Q: The target is the cellobiose-specific phosphotransferase system component IIA from Pseudogracilibacillus auburnensis, possibly one domain of it.
Target sequence: MEHEIIQLIVHSMDATELFLESITKAKNNNWNEVKQLINEGNQRLKKAQKVREIFLKNENCEEIEQSLKIAIALQSVKNAEVVKENCIAFSSYFKKMSRLENIPI
Starting binder, the first reference: MLEFFEKKISNQQQIEKDAKKLHKKLLKRYKKLKKKLASKSDDDDDDDDVEELAAEIKFFEILLRKSRRLIEKIEEIKEFFEKLAKEAQ

Structure prediction before any mutation:
Amino acid sequence: MEHEIIQLIVHSMDATELFLESITKAKNNNWNEVKQLINEGNQRLKKAQKVREIFLKNENCEEIEQSLKIAIALQSVKNAEVVKENCIAFSSYFKKMSRLENIPI
Amino acid sequence: MLEFFEKKISNQQQIEKDAKKLHKKLLKRYKKLKKKLASKSDDDDDDDDVEELAAEIKFFEILLRKSRRLIEKIEEIKEFFEKLAKEAQ
């Protein structure tokens, strides 16, 4: 159980970092890397979400769980907020920098 | 557009607060593990438990480094959003 909680934290942190890195690549117009980083971030986020679902299905959740569950829930919320912010920032930035050009996303 | 970036900055501030809270919890666990290892060294135990505890401590050192790097990246992106908000004025 503690191992699975730590794996959830690691997957969530990895997803968040990949999404944040995608913003850095968007600043530099590296749109192929943006696409790749978002895809990799989504893969990590899916793993975190699966572990969260398994964990929430488990009946044995008491004292250690409460401390680490709060951390996992906060990280999961941050991942969702980062993904949302990344998508919104990319859309706004893309519209400002794009005119008639087809820009791969 | 300005209101949009102000909301993103506010969201980034909350993410930063939450990431710092997670880092604090990880650091607390790390310190507990180090105290446990020091206790076993005094008992003069030679079994595999010391090696497993040392490996767990090294893993948490990596995890803390990842957590700190994440906090720095969150702050970097917050500053980027602040720059965009200023340009949108």
All structures and binding outcomes here are computed from modelled complexes of target and binder, not measured. The first candidate carries one mutation, Ile74 to Phe, on the binder's second helix. Ile74 only grazes the target's Leu20. What does the larger side chain do?

A: It is expected to hurt, and by a large margin, so the reference stays as it is. No reliable placement of this candidate on the target emerges, which leaves no new contacts to read. Phe is bulkier than Ile, and there may be no room for it here.

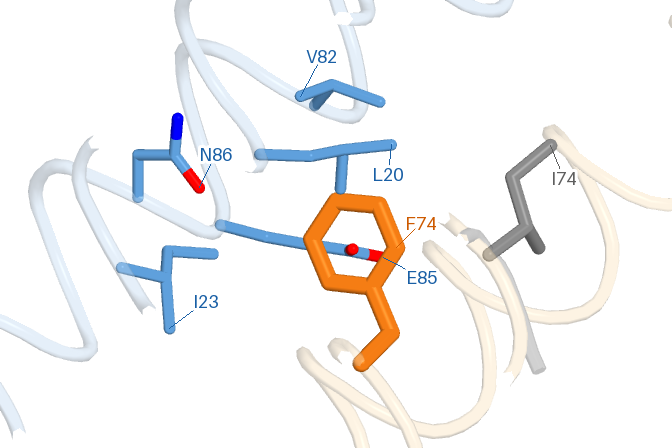
Ile74 to Phe, laid onto the reference's pose near the target's Leu20, Ile23, Val82, Glu85 and Asn86, with the old side chain gray, the new one orange and the target's residues blue. In every panel, a dashed line is a polar contact in that particular model; some don't hold up in repeat predictions, and the text doesn't count them.

Q: Next, two mutations together: Arg29 to Lys on the first helix and Glu76 to Pro on the second. Arg29 forms a salt bridge with the target's Glu2, while Glu76 has only slight contact with the target's Thr24.

A: This candidate ranks lower, and the reference is kept. Lys29 no longer pairs with Glu2 and lies near the target's Lys69, a like charge. Pro76 has no lasting contact, and nearby Lys73 loses its hydrogen bond to the target's Thr24. Proline fits poorly inside a helix, which may matter here, but the pair cannot be separated.

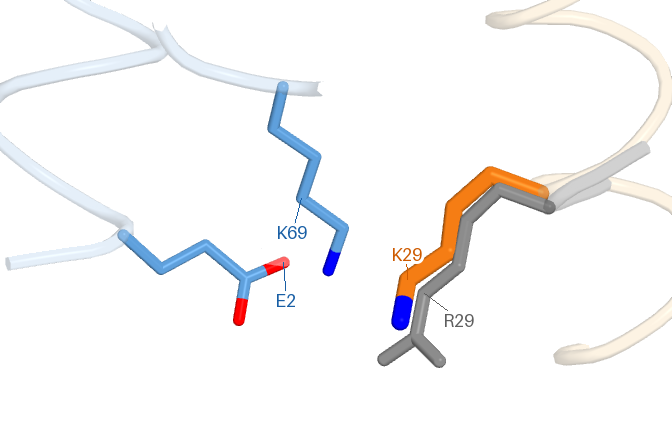
Arg29 to Lys, with the target's Glu2 and Lys69.

Q: Now Met1 to Asp, in the loop at the binder's start. Met1 has no lasting contact with the target.

A: The candidate is predicted to bind better, and Asp1 becomes part of the reference. It hydrogen-bonds to the target's Tyr93 and lies against it, although Phe60 loses its packing on the target's Ile6. The likely gain is a polar partner for Tyr93, where Met offered none.

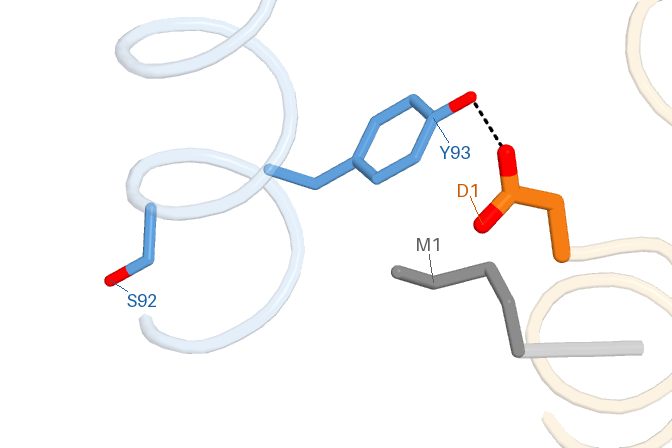
Met1 to Asp, with the target's Ser92 and Tyr93.

Q: On that new reference, Lys8 becomes Leu on the first helix and Glu56 becomes Arg on the second. Lys8 hydrogen-bonds to the target's Asn86 and rests against it. Glu56 sits near the target's Glu2, a like charge.

A: The modelled interaction gets stronger, and both mutations are carried forward. Leu8 packs on the target's Asn86 and Phe90, with its backbone now hydrogen-bonded to Asn86. Arg56 forms a salt bridge with Glu2. Replacing repulsion with attraction is a plausible benefit, as is the greasy contact with Phe90, but the two were not tried apart.

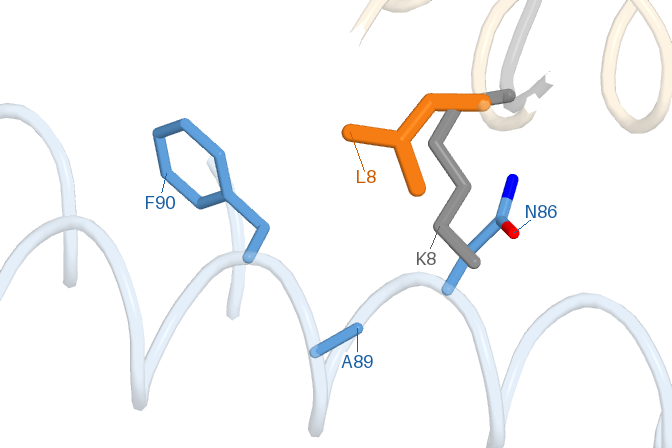
Lys8 to Leu, with the target's Asn86, Ala89 and Phe90.

Q: Then a triple: Phe5 to Thr on the first helix, with Phe60 to Tyr and Arg69 to Tyr on the second. Phe5 packs on the target's Tyr93, Phe60 on its Ile6, and Arg69 forms a salt bridge with its Glu17.

A: Worse binding is predicted, so none of the three is kept. Thr5 loses touch with the target, Tyr60 has only faint contact with Glu2, and Tyr69 leans on Glu17 without a charge to pair with it. Less greasy surface and a lost salt bridge could both contribute; the blame cannot be divided.

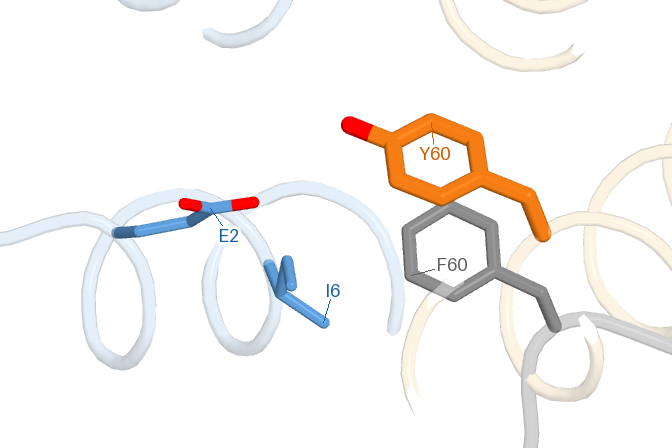
Phe60 to Tyr, with the target's Glu2 and Ile6.

Q: Another triple: Asn11 to Asp on the first helix, and Phe60 to Trp and Ser67 to Ala on the second. Asn11 packs on the target's Val82 and Asn86 and hydrogen-bonds to Asn86. Phe60 packs on Ile6, and Ser67 lightly brushes Met13.

A: This one ranks higher, and all three mutations enter the reference. Asp11 keeps its packing on Val82 and its hydrogen bond to Asn86, Trp60 still covers Ile6, and Ala67 touches Met13 as slightly as Ser67 did. Elsewhere, hydrogen bonds to the target are both gained and lost, so the contacts do not clearly explain the improvement.

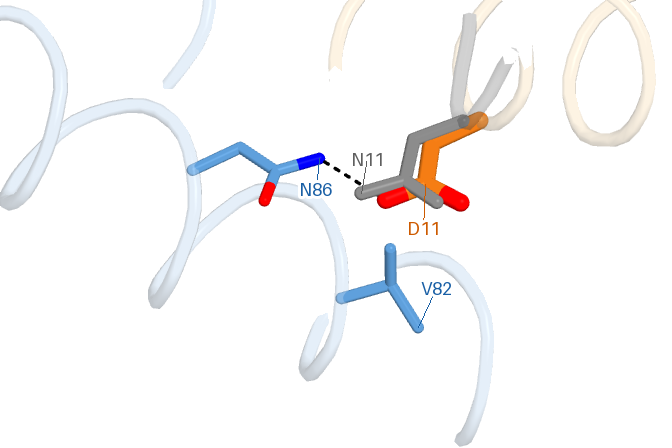
Asn11 to Asp, with the target's Val82 and Asn86.

Q: What about Leu26 to Ile alone, on the first helix? Leu26 makes no lasting contact with the target.

A: The candidate is expected to bind far worse, and the reference holds. Ile26 reaches the target's Met13 and Ile72 only faintly, while Asp11 and Asp18 lose their hydrogen bonds to the target's Asn86 and Asn79. Leu and Ile are equally greasy but differently shaped, so the change may disturb packing within the binder.

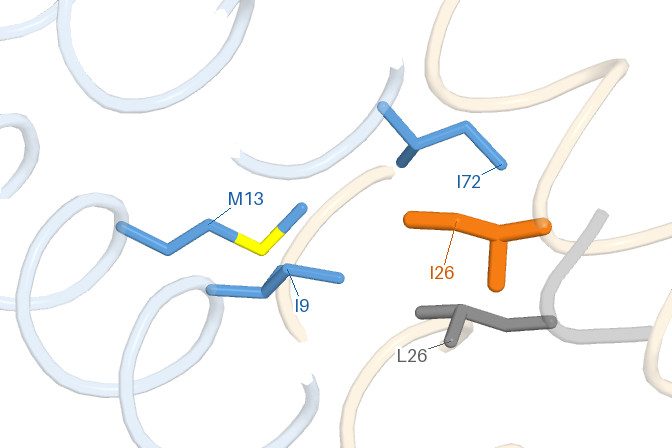
Leu26 to Ile, with the target's Ile9, Met13 and Ile72.

Q: Position 29 comes up again: Arg29 to Thr, with Glu76 to Asn. Arg29 still pairs with the target's Glu2, and Glu76 still only skims Thr24.

A: The ranking hardly moves, and the reference is unchanged. Thr29 makes slight contact with the target's Lys69, Asn76 has no lasting contact, and Lys73 again loses its hydrogen bond to Thr24. Arg56 also offers Glu2 a positive charge, which may be why losing the Arg29 salt bridge costs so little here.

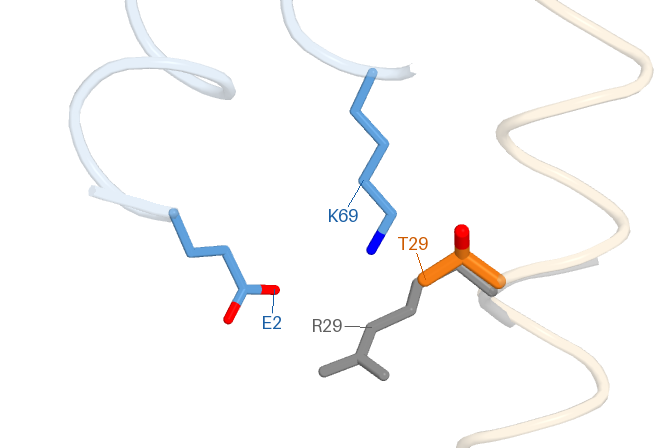
Arg29 to Thr, with the target's Glu2 and Lys69.

Q: Phe5 to Tyr is next, together with Glu79 to Gln on the second helix. Phe5 packs on the target's Tyr93; Glu79 touches nothing on the target.

A: No real change is predicted, and neither mutation is adopted. Tyr5 packs on Tyr93 and also on Phe90, while Gln79 remains free of the target. Tyr keeps the aromatic ring, which probably preserves what matters at position 5.

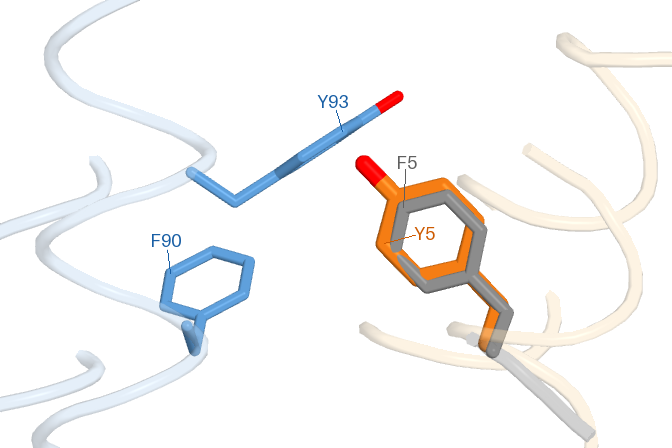
Phe5 to Tyr, with the target's Phe90 and Tyr93.

Q: Two greasy residues on the second helix now shrink: Ile77 to Val and Phe80 to Ile. Ile77 packs on the target's Leu20 and Ile23, and Phe80 on Ile23, Lys27 and Phe90.

A: This candidate ranks level with the reference, which stays. Val77 keeps both of its neighbours, whereas Ile80 retains only Lys27. Both replacements are still greasy, which may be enough in this area.

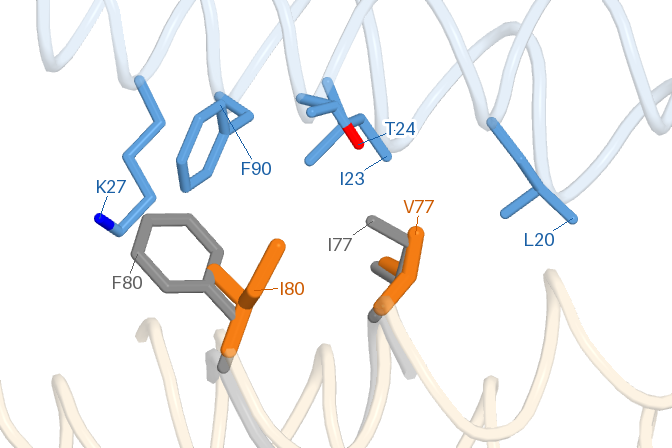
Ile77 to Val and Phe80 to Ile, with the target's Leu20, Ile23, Thr24, Lys27 and Phe90.

Q: Three leucines change together: Leu22 to Ile on the first helix, Leu70 to His and Leu84 to Tyr on the second. Leu22 packs on the target's Ile9, Met13 and Ile72; Leu70 on Met13, Thr16 and Glu17; Leu84 on Phe90.

A: The modelled interaction gets weaker, and the leucines remain. Ile22 loses Met13, and Tyr84 moves from Phe90 to the target's Phe94. His70 keeps its neighbours and adds a hydrogen bond to Glu17. Placing a more polar ring against Met13 may cost more than that bond returns, but the three mutations are not separated.

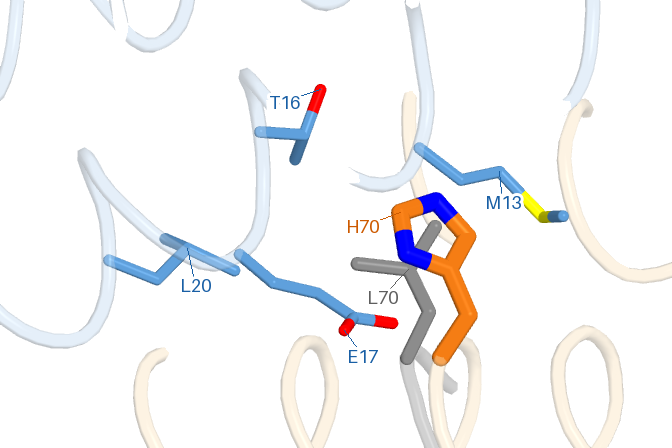
Leu70 to His, with the target's Met13, Thr16, Glu17 and Leu20.

Q: Lys25 to Val, on the first helix, comes alone. Lys25 packs on the target's Ile72.

A: Its rank is about the same, so Lys25 stays. Val25 packs on Ile72 as well. The Lys contact was already with a greasy residue rather than a charge partner, so losing the charge probably matters little.

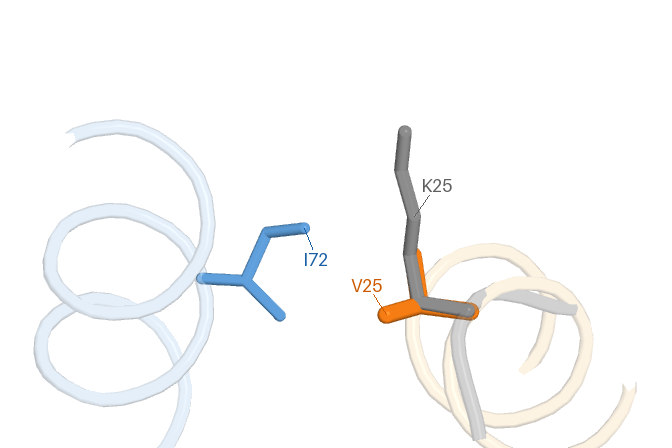
Lys25 to Val, with the target's Ile72.

Q: And Phe5 to Tyr without any companion? Phe5 still packs on the target's Tyr93.

A: Again the prediction is neutral, and Phe5 is retained. Tyr5 packs on Phe90 and Tyr93, as it did beside Gln79. The shared aromatic ring remains the simplest explanation.

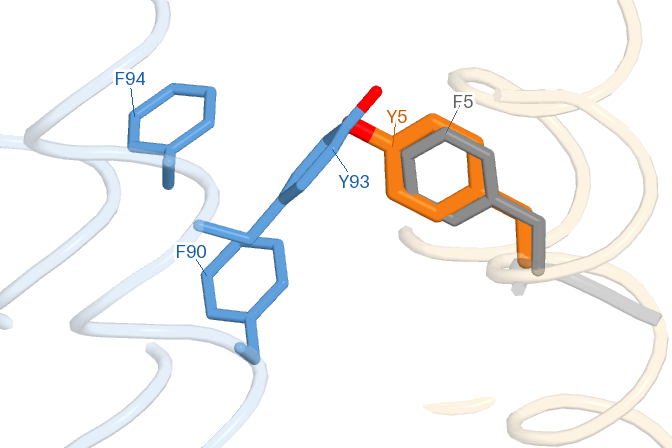
Phe5 to Tyr, with the target's Phe90, Tyr93 and Phe94.

Q: Leu26 to Ile returns, now beside Leu27 to Val. Neither leucine has lasting contact with the target.

A: The pair is expected to hurt, and the reference stands. Ile26 barely reaches Met13, and Val27 reaches nothing on the target. Asp11 and Asp18 once more lose their hydrogen bonds to Asn86 and Asn79, though Trp60 gains one to Glu2. Altered packing inside the binder would fit both Ile26 results; Val27's own effect is unknown.

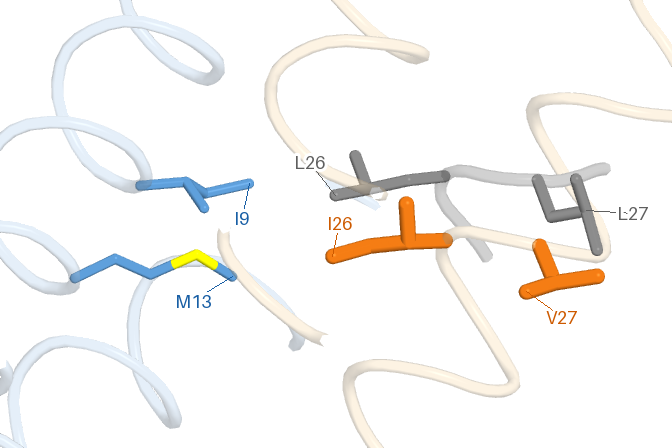
Leu26 to Ile and Leu27 to Val, with the target's Ile9 and Met13.

Q: Next are Trp60 to Val, Leu63 to Tyr and Phe80 to Asp, all on the second helix. Trp60 and Leu63 pack on the target's Ile6, and Phe80 on Ile23, Lys27 and Phe90.

A: Far worse binding is predicted, and the reference is kept. The binder shifts on the target: Val60 loses lasting contact, Tyr63 packs on Met13 and Ile72, and Asp80 forms a salt bridge with Lys27. That new charge pair evidently does not make up for the rest, and lost greasy cover is a likely factor. No single mutation can be blamed.

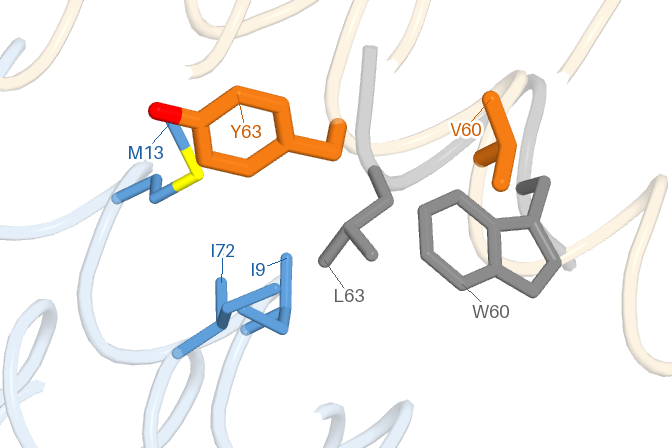
Trp60 to Val and Leu63 to Tyr, with the reference binder laid onto the candidate's pose near the target's Ile9, Met13 and Ile72.

Q: Finally, Ala55 to Asn, near the start of the second helix. Ala55 has no lasting contact with the target.

A: The result is a tie, and Ala55 stays. Asn55 finds no target contact either, so a small polar side chain probably has little to gain or lose there.

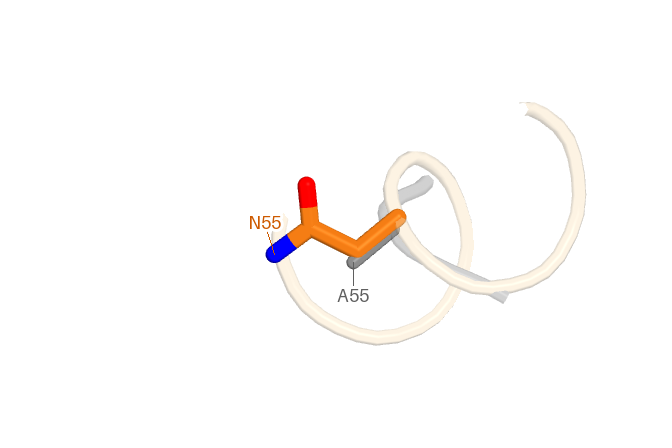
Ala55 to Asn, with no target residue close enough to be drawn.

Q: Which design is the overall best?

A: The reference carrying Asp1, Leu8, Asp11, Arg56, Trp60 and Ala67 is. It is predicted to bind far better than the starting binder, through a confidently modelled interface.
Final binder sequence: DLEFFEKLISDQQQIEKDAKKLHKKLLKRYKKLKKKLASKSDDDDDDDDVEELAARIKFWEILLRKARRLIEKIEEIKEFFEKLAKEAQ

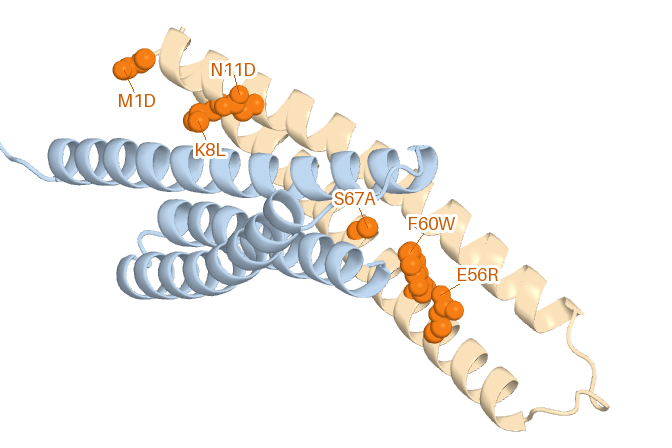
The whole final complex, target pale blue and binder pale orange, with the side chains that differ from the start (positions 1, 8, 11, 56, 60 and 67) as orange spheres.

Q: So what does this target want from a binder?

A: The predictions favor a greasy strip flanked by matched charges. Leu22, Phe59, Trp60, Leu63, Leu70, Ile77, Phe80, Phe81 and Leu84 cover the target's Ile6, Ile9, Met13, Leu20, Ile23 and Phe90. Val at 77 and Ile at 80 are tolerated together, but polar or charged replacements at 60, 63, 70, 80 and 84 appear only in groups that lose. Position 5 suits an aromatic, Phe or Tyr alike.

Around the strip, Lys66, Arg69 and Lys73 face the target's Asp14, Glu17 and Glu21, so positive side chains make sense there. Arg56 suits Glu2 better than a negative residue should, though it arrived with Leu8. Arg29 looks replaceable, at least by Thr once Arg56 is present. At the other end, Asp1 is the clearest single gain, meeting Tyr93, while Asp11 hydrogen-bonds to Asn86.

The clearest things to avoid are Phe at 74 and Ile at 26, each strongly unfavorable on its own. The second is a reminder that a residue without lasting target contact can still matter. Proline at 76 is also suspect, though it was tried only alongside Lys29.